# Interface mutations in a nanobody designed against a VOC family protein

The starting design was a 121-residue nanobody (VHH), modelled against a site formed mostly by β-strands on a VOC family protein from Synechococcaceae. All structures and binding effects described here were computed, and none was measured.

Target sequence: MTLGLVSIATPDLSRLQAFYQELLGTGPVAVIPEIYVEFQLSGLRLGLYRSHHPDFVAQPGAISICLQVKSLQAFLQNPSLQGLHLSPERHAEHGKEVDCCDPDGNRIVIHEPSPQFWSWLQHAGEC

Starting nanobody sequence: QVQLVETGGGSVQAGDSLTLSCAASERNDSIYLIGWYRQVPGKEREPVAALQLLISLSNYADSVEGRFTISRDNAKNTMYLRMSSLKPEDTAVYYCAALEQVTVGTVKKYWGQGTQVTVSS

Co-folded model of the target and the binder:
């Protein structure tokens, strides 16, 4: 089993922090102002940081994140999302989804897997 | 649990260098981020430097960038803040800190008791 922490360099940490607090409907588990912010979800640890180090230069728009949720409708009921520009809902055999961009231009997909796909995700080590 | 103790503070003159040490009472393999904060009386404690251990990346407040270096010696269970080109505005109580992963969604923060750094002009 492999576990991970995804860390994203950003030119504007406070702005990116505010976006993810609204999107995820939860506060960060750690805040070091202007240096590092971390969110921890059941399936994803997400770090955000500001860096001047040449090997860790922010590259806005370079990533895409898919957040898989049990219910898209329940996720979108968060009132903090009212100002967020979301795509039309898309449907496929694997589930349904919407997307948006964070302030750095990274693509965020909110995906509700089909019940079969969700079951596979919950029991992946048993197949 | 882990106790953090800072040493190395003192009084110096502007332009001098000083190295702070922070010893941990025991090894804790779930610590994944370490840092230094400082506090001037009457103000909030502010971050100075952090080291993201999982990616070996140091980050600094803009006011100390290029002058301060955070590091860790795993064998001695000790972290350091090397401060160079000190200025009177660097005068503060300096605290070391560490973040421990406890469970999903829960992080524990440890603080040292602080060490005074005074920089005379």

Numbering is sequential along each chain and follows no antibody scheme. Target residues are labelled as such; all others belong to the binder.

In CDR1, Y32 hydrogen-bonded to target E38, and L33 rested on target I32 and Y36. In CDR2, Q52 lay against target Y36, L57 covered target Y49, H53 and F56, and N59 met target I35 and the backbone of target R50. CDR3 placed V107 on target V29, while Q101 and the G105 backbone hydrogen-bonded to target Q40. The framework set P47 against target I32, P33 and I35, E65 against target H52, and D62 in a salt bridge with target R50.

Each mutant was made from, and compared with, the best design at that point, called the parent.

## CDR3 beside target residues 30–32

K109A shortened a CDR3 lysine that only grazed target V31. Predicted binding was reduced, and K109 was kept. The mutant could not be placed reliably on the target, and so faint an original contact did not explain the loss.

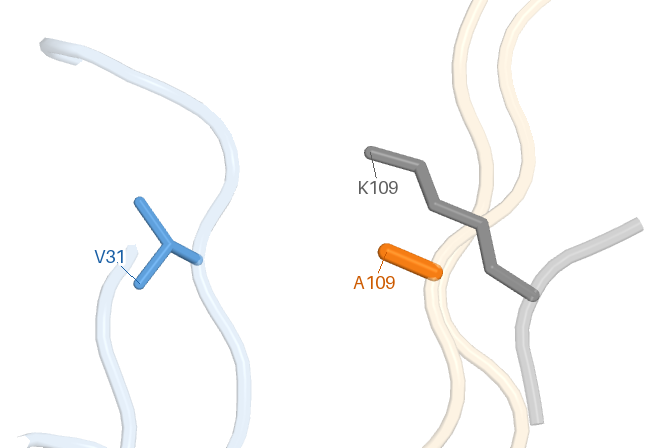
K109A is shown near target V31, with the old side chain in gray, the new one in orange and the target in blue. Each close-up shows one of several predicted models, with close polar atoms joined by dashes; the text goes by what most predictions agree on, which may be fewer bonds.

L99W enlarged a CDR3 leucine that made marginal contact with target A30. The result was a large predicted gain, and this mutant became the parent. W99 lay against target I32, as did framework Y37. The broad indole ring probably reached a hydrophobic surface that leucine was too small to cover.

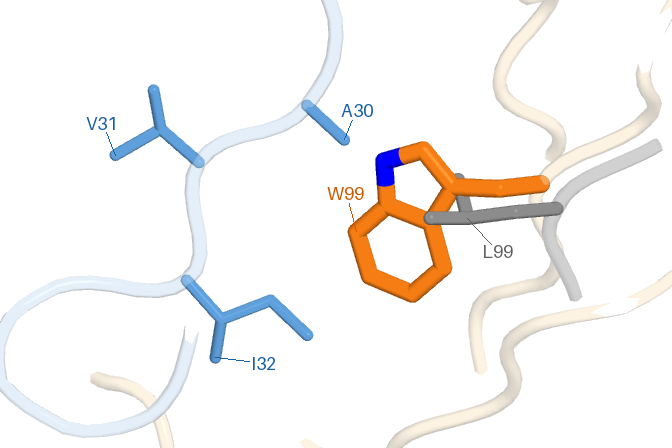
L99W is shown with target A30, V31 and I32.

## CDR1 and CDR2 around target Y36 and E38

Q52D and I55L in CDR2 were combined with T106K in CDR3. In the parent, Q52 hydrogen-bonded to target S7 and rested on target Y36, while I55 brushed target S7 and F56, and T106 brushed target Q40. Predicted binding was reduced, so the parent stayed. D52 scarcely reached target Y36, L55 and K106 made only faint contacts, and N59 lost its hydrogen bond to the target R50 backbone. Poorer contact from the shorter, charged aspartate was a plausible cause, although it was not tested alone.

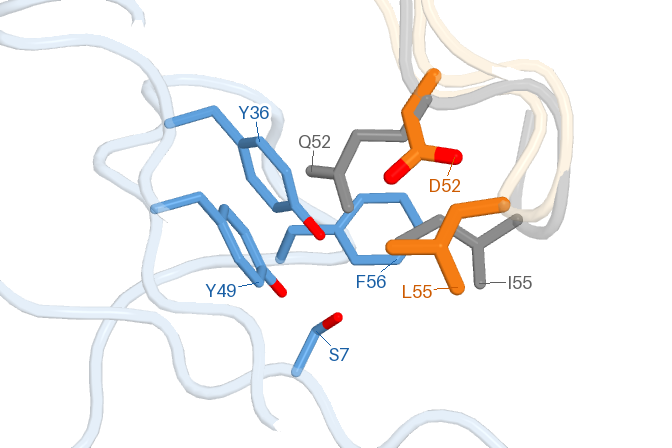
Q52D and I55L are shown with target S7, Y36, Y49 and F56.

The next mutant carried L54F and L57P in CDR2 and G105S in CDR3. L54 had lightly touched target L5 and R45, L57 had covered target Y49 and F56, and the G105 backbone had bonded to target Q40. The set gave a predicted loss and was dropped. F54 found no stable partner, whereas P57 lay on target Y49, H53 and F56, and S105 bonded to the target Q40 backbone. Elsewhere, I55 gained contact with target L5, Q52 switched its hydrogen bond from target S7 to target Y36, and N59 lost its bond to target R50. These shifts suggested that CDR2 had settled differently, with no single mutation clearly responsible.

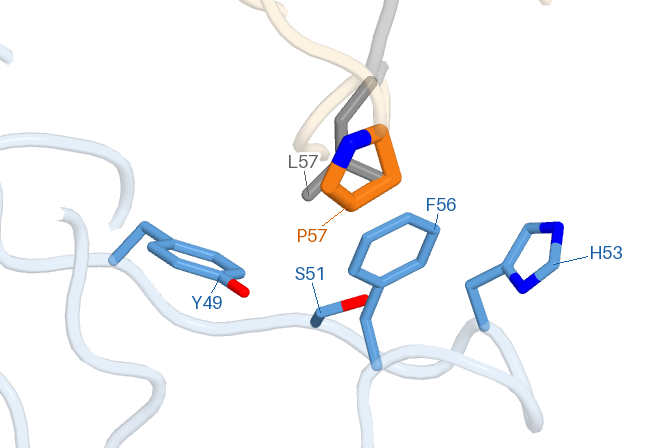
L57P is shown with target Y49, S51, H53 and F56.

Y32P replaced the CDR1 tyrosine that both leaned on and hydrogen-bonded to target E38. Predicted binding was greatly reduced, and the parent was retained. No reliable binding pose emerged. Proline removes the aromatic ring and the backbone NH and restricts the chain, so it may have altered the loop as well as the contact.

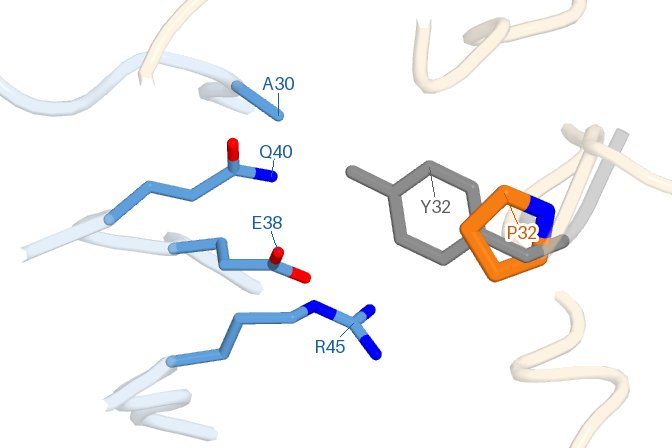
Y32P is shown with target A30, E38, Q40 and R45.

Y32F, Q52H and I55L were introduced together. Y32 had bonded to target E38, Q52 had engaged target S7 and Y36, and I55 had grazed target S7 and F56. Predicted binding improved, and all three were carried forward. H52 hydrogen-bonded to target Y36 and E38 while resting against that tyrosine, and L55 reached target L5. F32 only skimmed target E38 and Q40, and L57 lost contact with target F56. Histidine, which can both donate and accept hydrogen bonds, may have taken over the polar role of Y32, but the individual contributions were not separated.

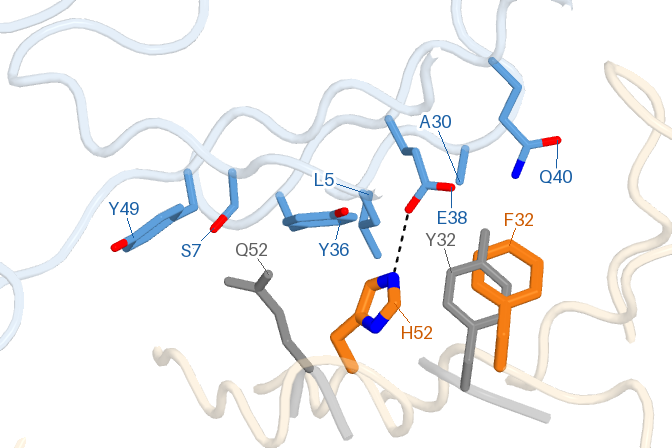
Q52H and Y32F are shown with target residues including S7, Y36, E38 and Q40.

## The loops near target L5 and Q40

T106A trimmed a CDR3 threonine at the fringe of target V29 and Q40. Predicted binding was essentially unchanged, and T106 remained. Alanine made the same faint contacts, suggesting that the threonine hydroxyl contributed little.

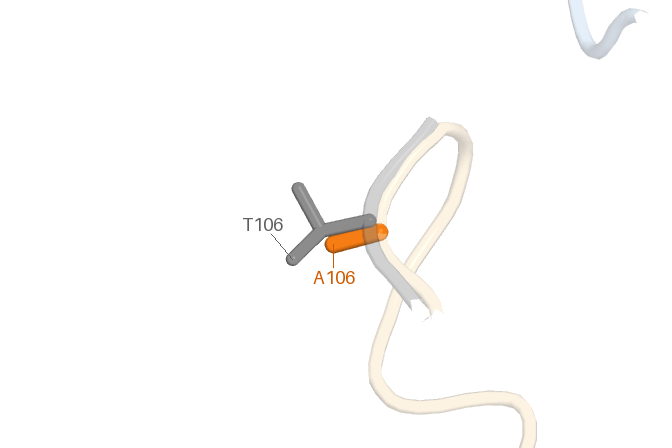
T106A is shown with no target residue near enough to be drawn.

L55M exchanged the leucine lying on target L5 for a longer, more flexible hydrophobic residue. There was no appreciable predicted change, so L55 stayed. M55 contacted target S7 and Y36 as well as target L5. The wider contact brought no benefit, perhaps because ordering a flexible side chain carries a cost.

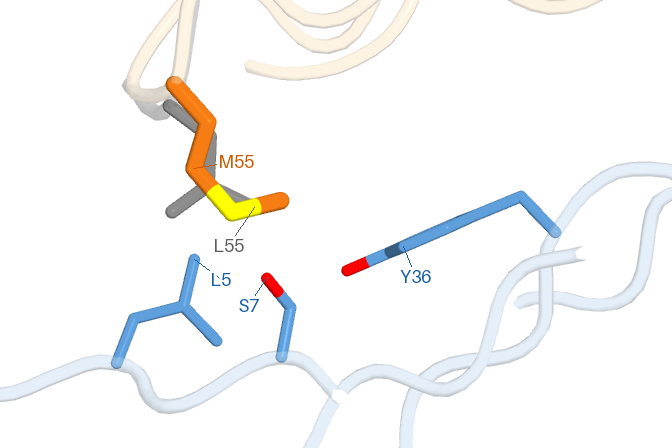
L55M is shown with target L5, S7 and Y36.

L54R, L55I and V104L altered both CDR2 leucines now resting on target L5, along with a CDR3 valine that brushed target Q40, L41 and S42. A large predicted loss followed, and the parent was kept. R54 brought its positive charge close to target R45, and the hydrogen bonds from H52 to target Y36 and from G105 to target Q40 disappeared. Some packing remained or was added: I55 and H52 on target L5, L104 on target Q40, and F32 on target A30. Repulsion between the arginines was a likely contributor, although L54R was not isolated.

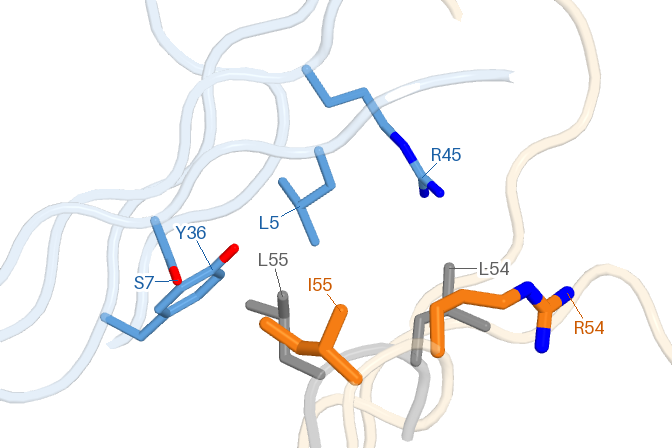
L55I and L54R are shown with target L5, S7, Y36 and R45.

Another mutant combined F32P, V104I and G105N. F32 and V104 had made only light contacts around target Q40, to which the G105 backbone was hydrogen-bonded. Predicted binding was reduced, and none of the three was adopted. P32 had no persistent contact, I104 and N105 merely grazed the target, and the backbone bond was gone. Given the earlier result for Y32P, proline in CDR1 was a reasonable suspect.

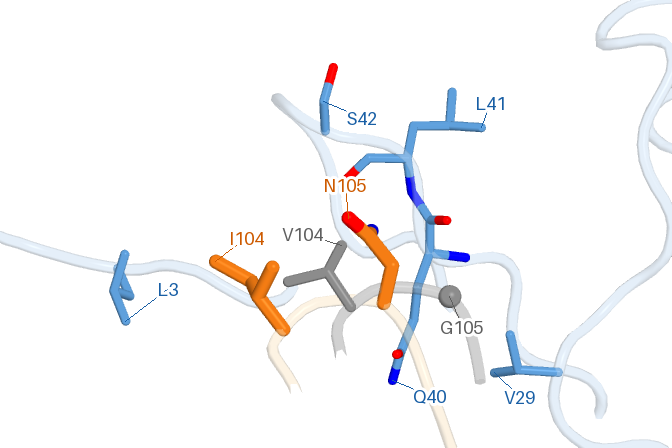
G105N and V104I are shown with target L3, V29, Q40, L41 and S42.

## The surface around target I35, Y36 and Y49

N59L replaced the CDR2 asparagine that hydrogen-bonded to the target R50 backbone. It produced a predicted gain and became the new parent. L59 nestled against target I35, Y36 and Y49, and L57 regained contact with target F56. Leucine is close to asparagine in size but nonpolar, and covering this aliphatic and aromatic patch apparently outweighed the lost hydrogen bond.

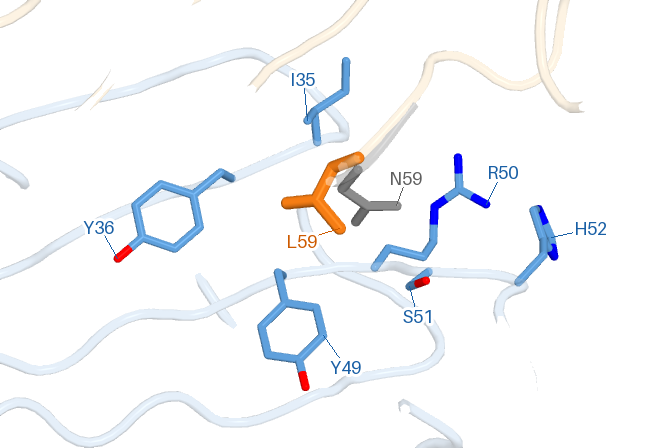
N59L is shown with target residues including I35, Y36, Y49 and R50.

L33P changed the CDR1 leucine seated on target I32 and Y36. The predicted loss was large, and L33 was retained. P33 made no lasting contact, and the effects spread to CDR2: H52 traded its bonds to target Y36 and E38 for one to target S7, while L55 moved from target L5 to target Y49 and F56. Removing a hydrophobic anchor, constraining the backbone, or both probably shifted the binder on the target.

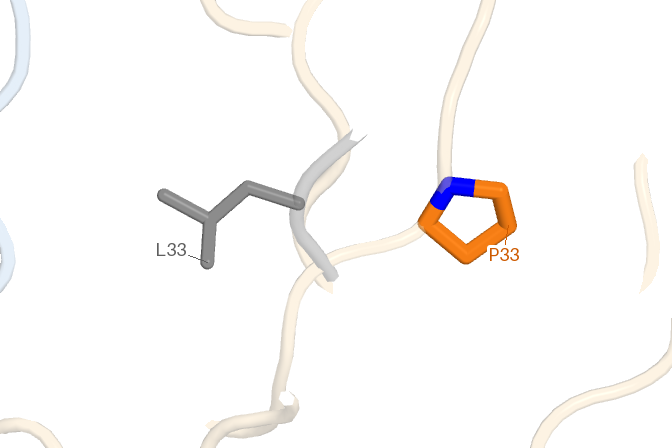
L33P is shown with the old binder laid onto the new pose and no target residue near enough to be drawn.

H52L, L55W and Q101S were tested as a set. H52 had hydrogen-bonded to target Y36 and E38, L55 had covered target L5, and Q101 had bonded to target Q40. Predicted binding was reduced, leaving the parent in place. L52 still lay on target Y36 but could form no side-chain hydrogen bonds, W55 sat on target S7, and S101 hardly reached target Q40. F32 gained packing on target A30 and E38, as did Y37 on target I32. The lost polar contacts may have outweighed these additions, although the loss could not be assigned to one position.

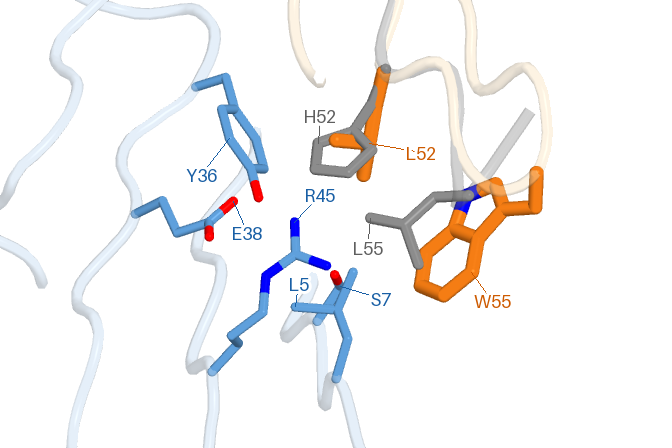
H52L and L55W are shown with target L5, S7, Y36, E38 and R45.

## The surface around target V29, Q40 and R45

V107F put an aromatic ring in place of the CDR3 valine resting on target V29. This gave a predicted loss, and V107 stayed. F107 still contacted target V29, and Q101 gained a hydrogen bond to target R45, but G105 lost its bond to target Q40. The extra bulk probably nudged CDR3 into a poorer fit.

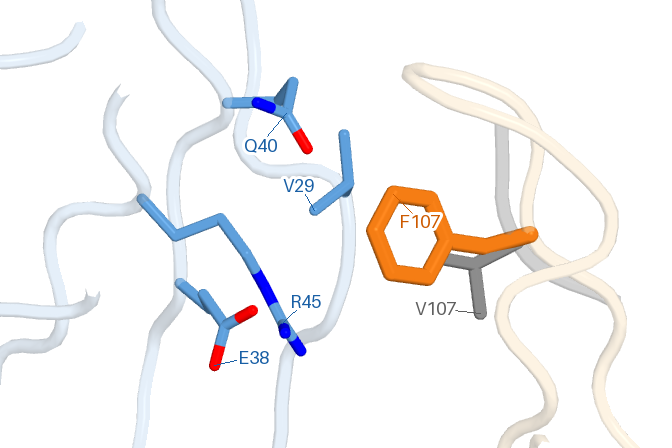
V107F is shown with target V29, E38, Q40 and R45.

L54I, V104L and V107A were made together. L54 had rested on target L5 and V107 on target V29, while V104 had skimmed target Q40, L41 and S42. Predicted binding stayed about level, and the parent was kept. I54 had no stable contact and A107 only brushed target V29, but L104 lay against target Q40, L41, S42 and R45. Gains and losses may have cancelled, or each may have mattered little.

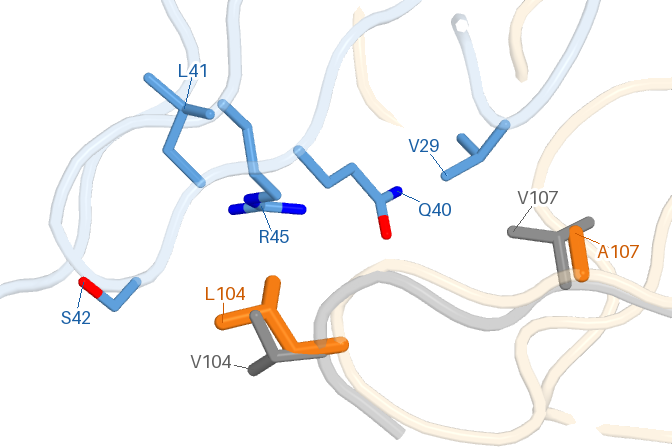
V104L and V107A are shown with target V29, Q40, L41, S42 and R45.

G105D added an acidic side chain where the glycine backbone had bonded to target Q40. The mutation was about neutral for predicted binding and was not carried forward. D105 grazed target V29 and Q40 without forming that bond. The bond therefore seemed dispensable, and its absence alone was unlikely to explain earlier losses.

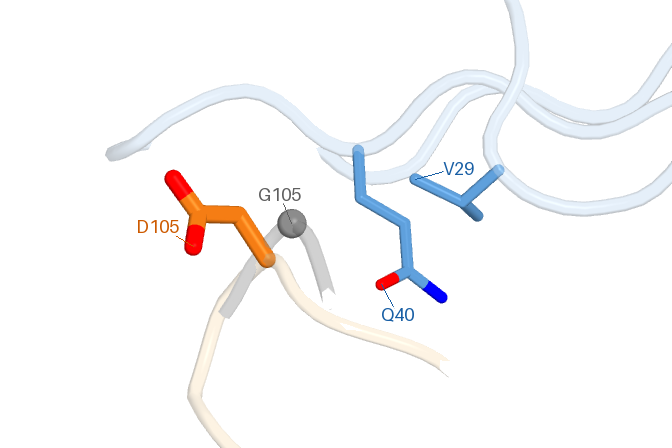
G105D is shown with target V29 and Q40.

F32R placed a positive charge where phenylalanine had lightly touched target E38 and Q40. Predicted binding was reduced, and F32 remained. R32 formed a salt bridge with target E38 but also approached target R45. Y37 and V104 gained contact with target I32 and Q40, respectively, while L54 left target L5 and Q101 lost its bond to target Q40. The nearby like charge and the lost contacts probably cost more than the salt bridge provided.

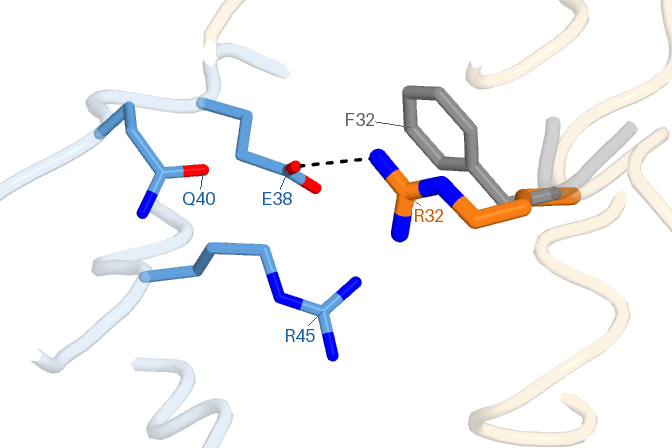
F32R is shown with target E38, Q40 and R45.

## The whole interface

The best design was the parent established by N59L, carrying Y32F, Q52H, I55L, N59L and L99W. Its predicted binding was greatly improved over the start, and its interface was modelled with confidence.

Final nanobody sequence: QVQLVETGGGSVQAGDSLTLSCAASERNDSIFLIGWYRQVPGKEREPVAALHLLLSLSLYADSVEGRFTISRDNAKNTMYLRMSSLKPEDTAVYYCAAWEQVTVGTVKKYWGQGTQVTVSS

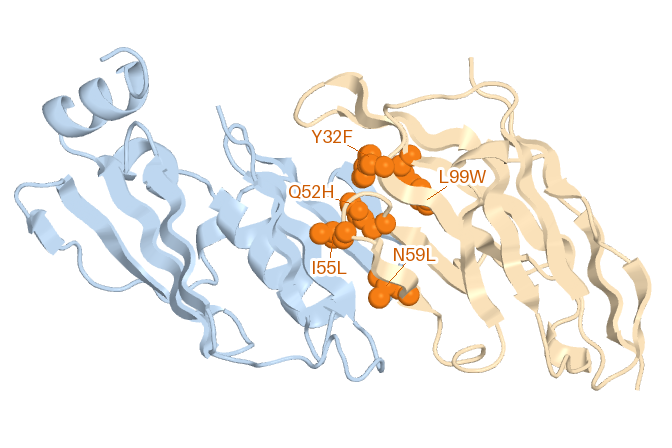
The whole final complex is shown with the target in pale blue, the binder in pale orange and the side chains that differ from the start as orange spheres.

The predictions favored hydrophobic coverage of the target's strands. Single mutations gave the clearest support for a large aromatic residue at binder position 99, on target A30 and I32, and for leucine at 59, on target I35, Y36 and Y49. L33 on target I32 and Y36 also appeared important, although it was compared only with proline. Around these, L54 and L55 covered target L5, with methionine serving about as well at 55, while L57 covered target Y49 and F56, and V107 covered target V29.

The favored polar arrangement had binder H52, gained as part of a triple mutation, bonding to target Y36 and E38, and Q101 bonding to target Q40. In the framework, D62 engaged target R50 and H52, and P47 lay on target I32, P33 and I35, but neither was varied. G105D and T106A were tolerated without benefit.

The predictions disfavored proline at binder positions 32 and 33, phenylalanine at 107 and, for unclear reasons, alanine at 109. Combinations containing aspartate or leucine at 52 also fared worse. So did both mutants that put arginine near target R45, from position 32 or 54, even when it formed a salt bridge with target E38.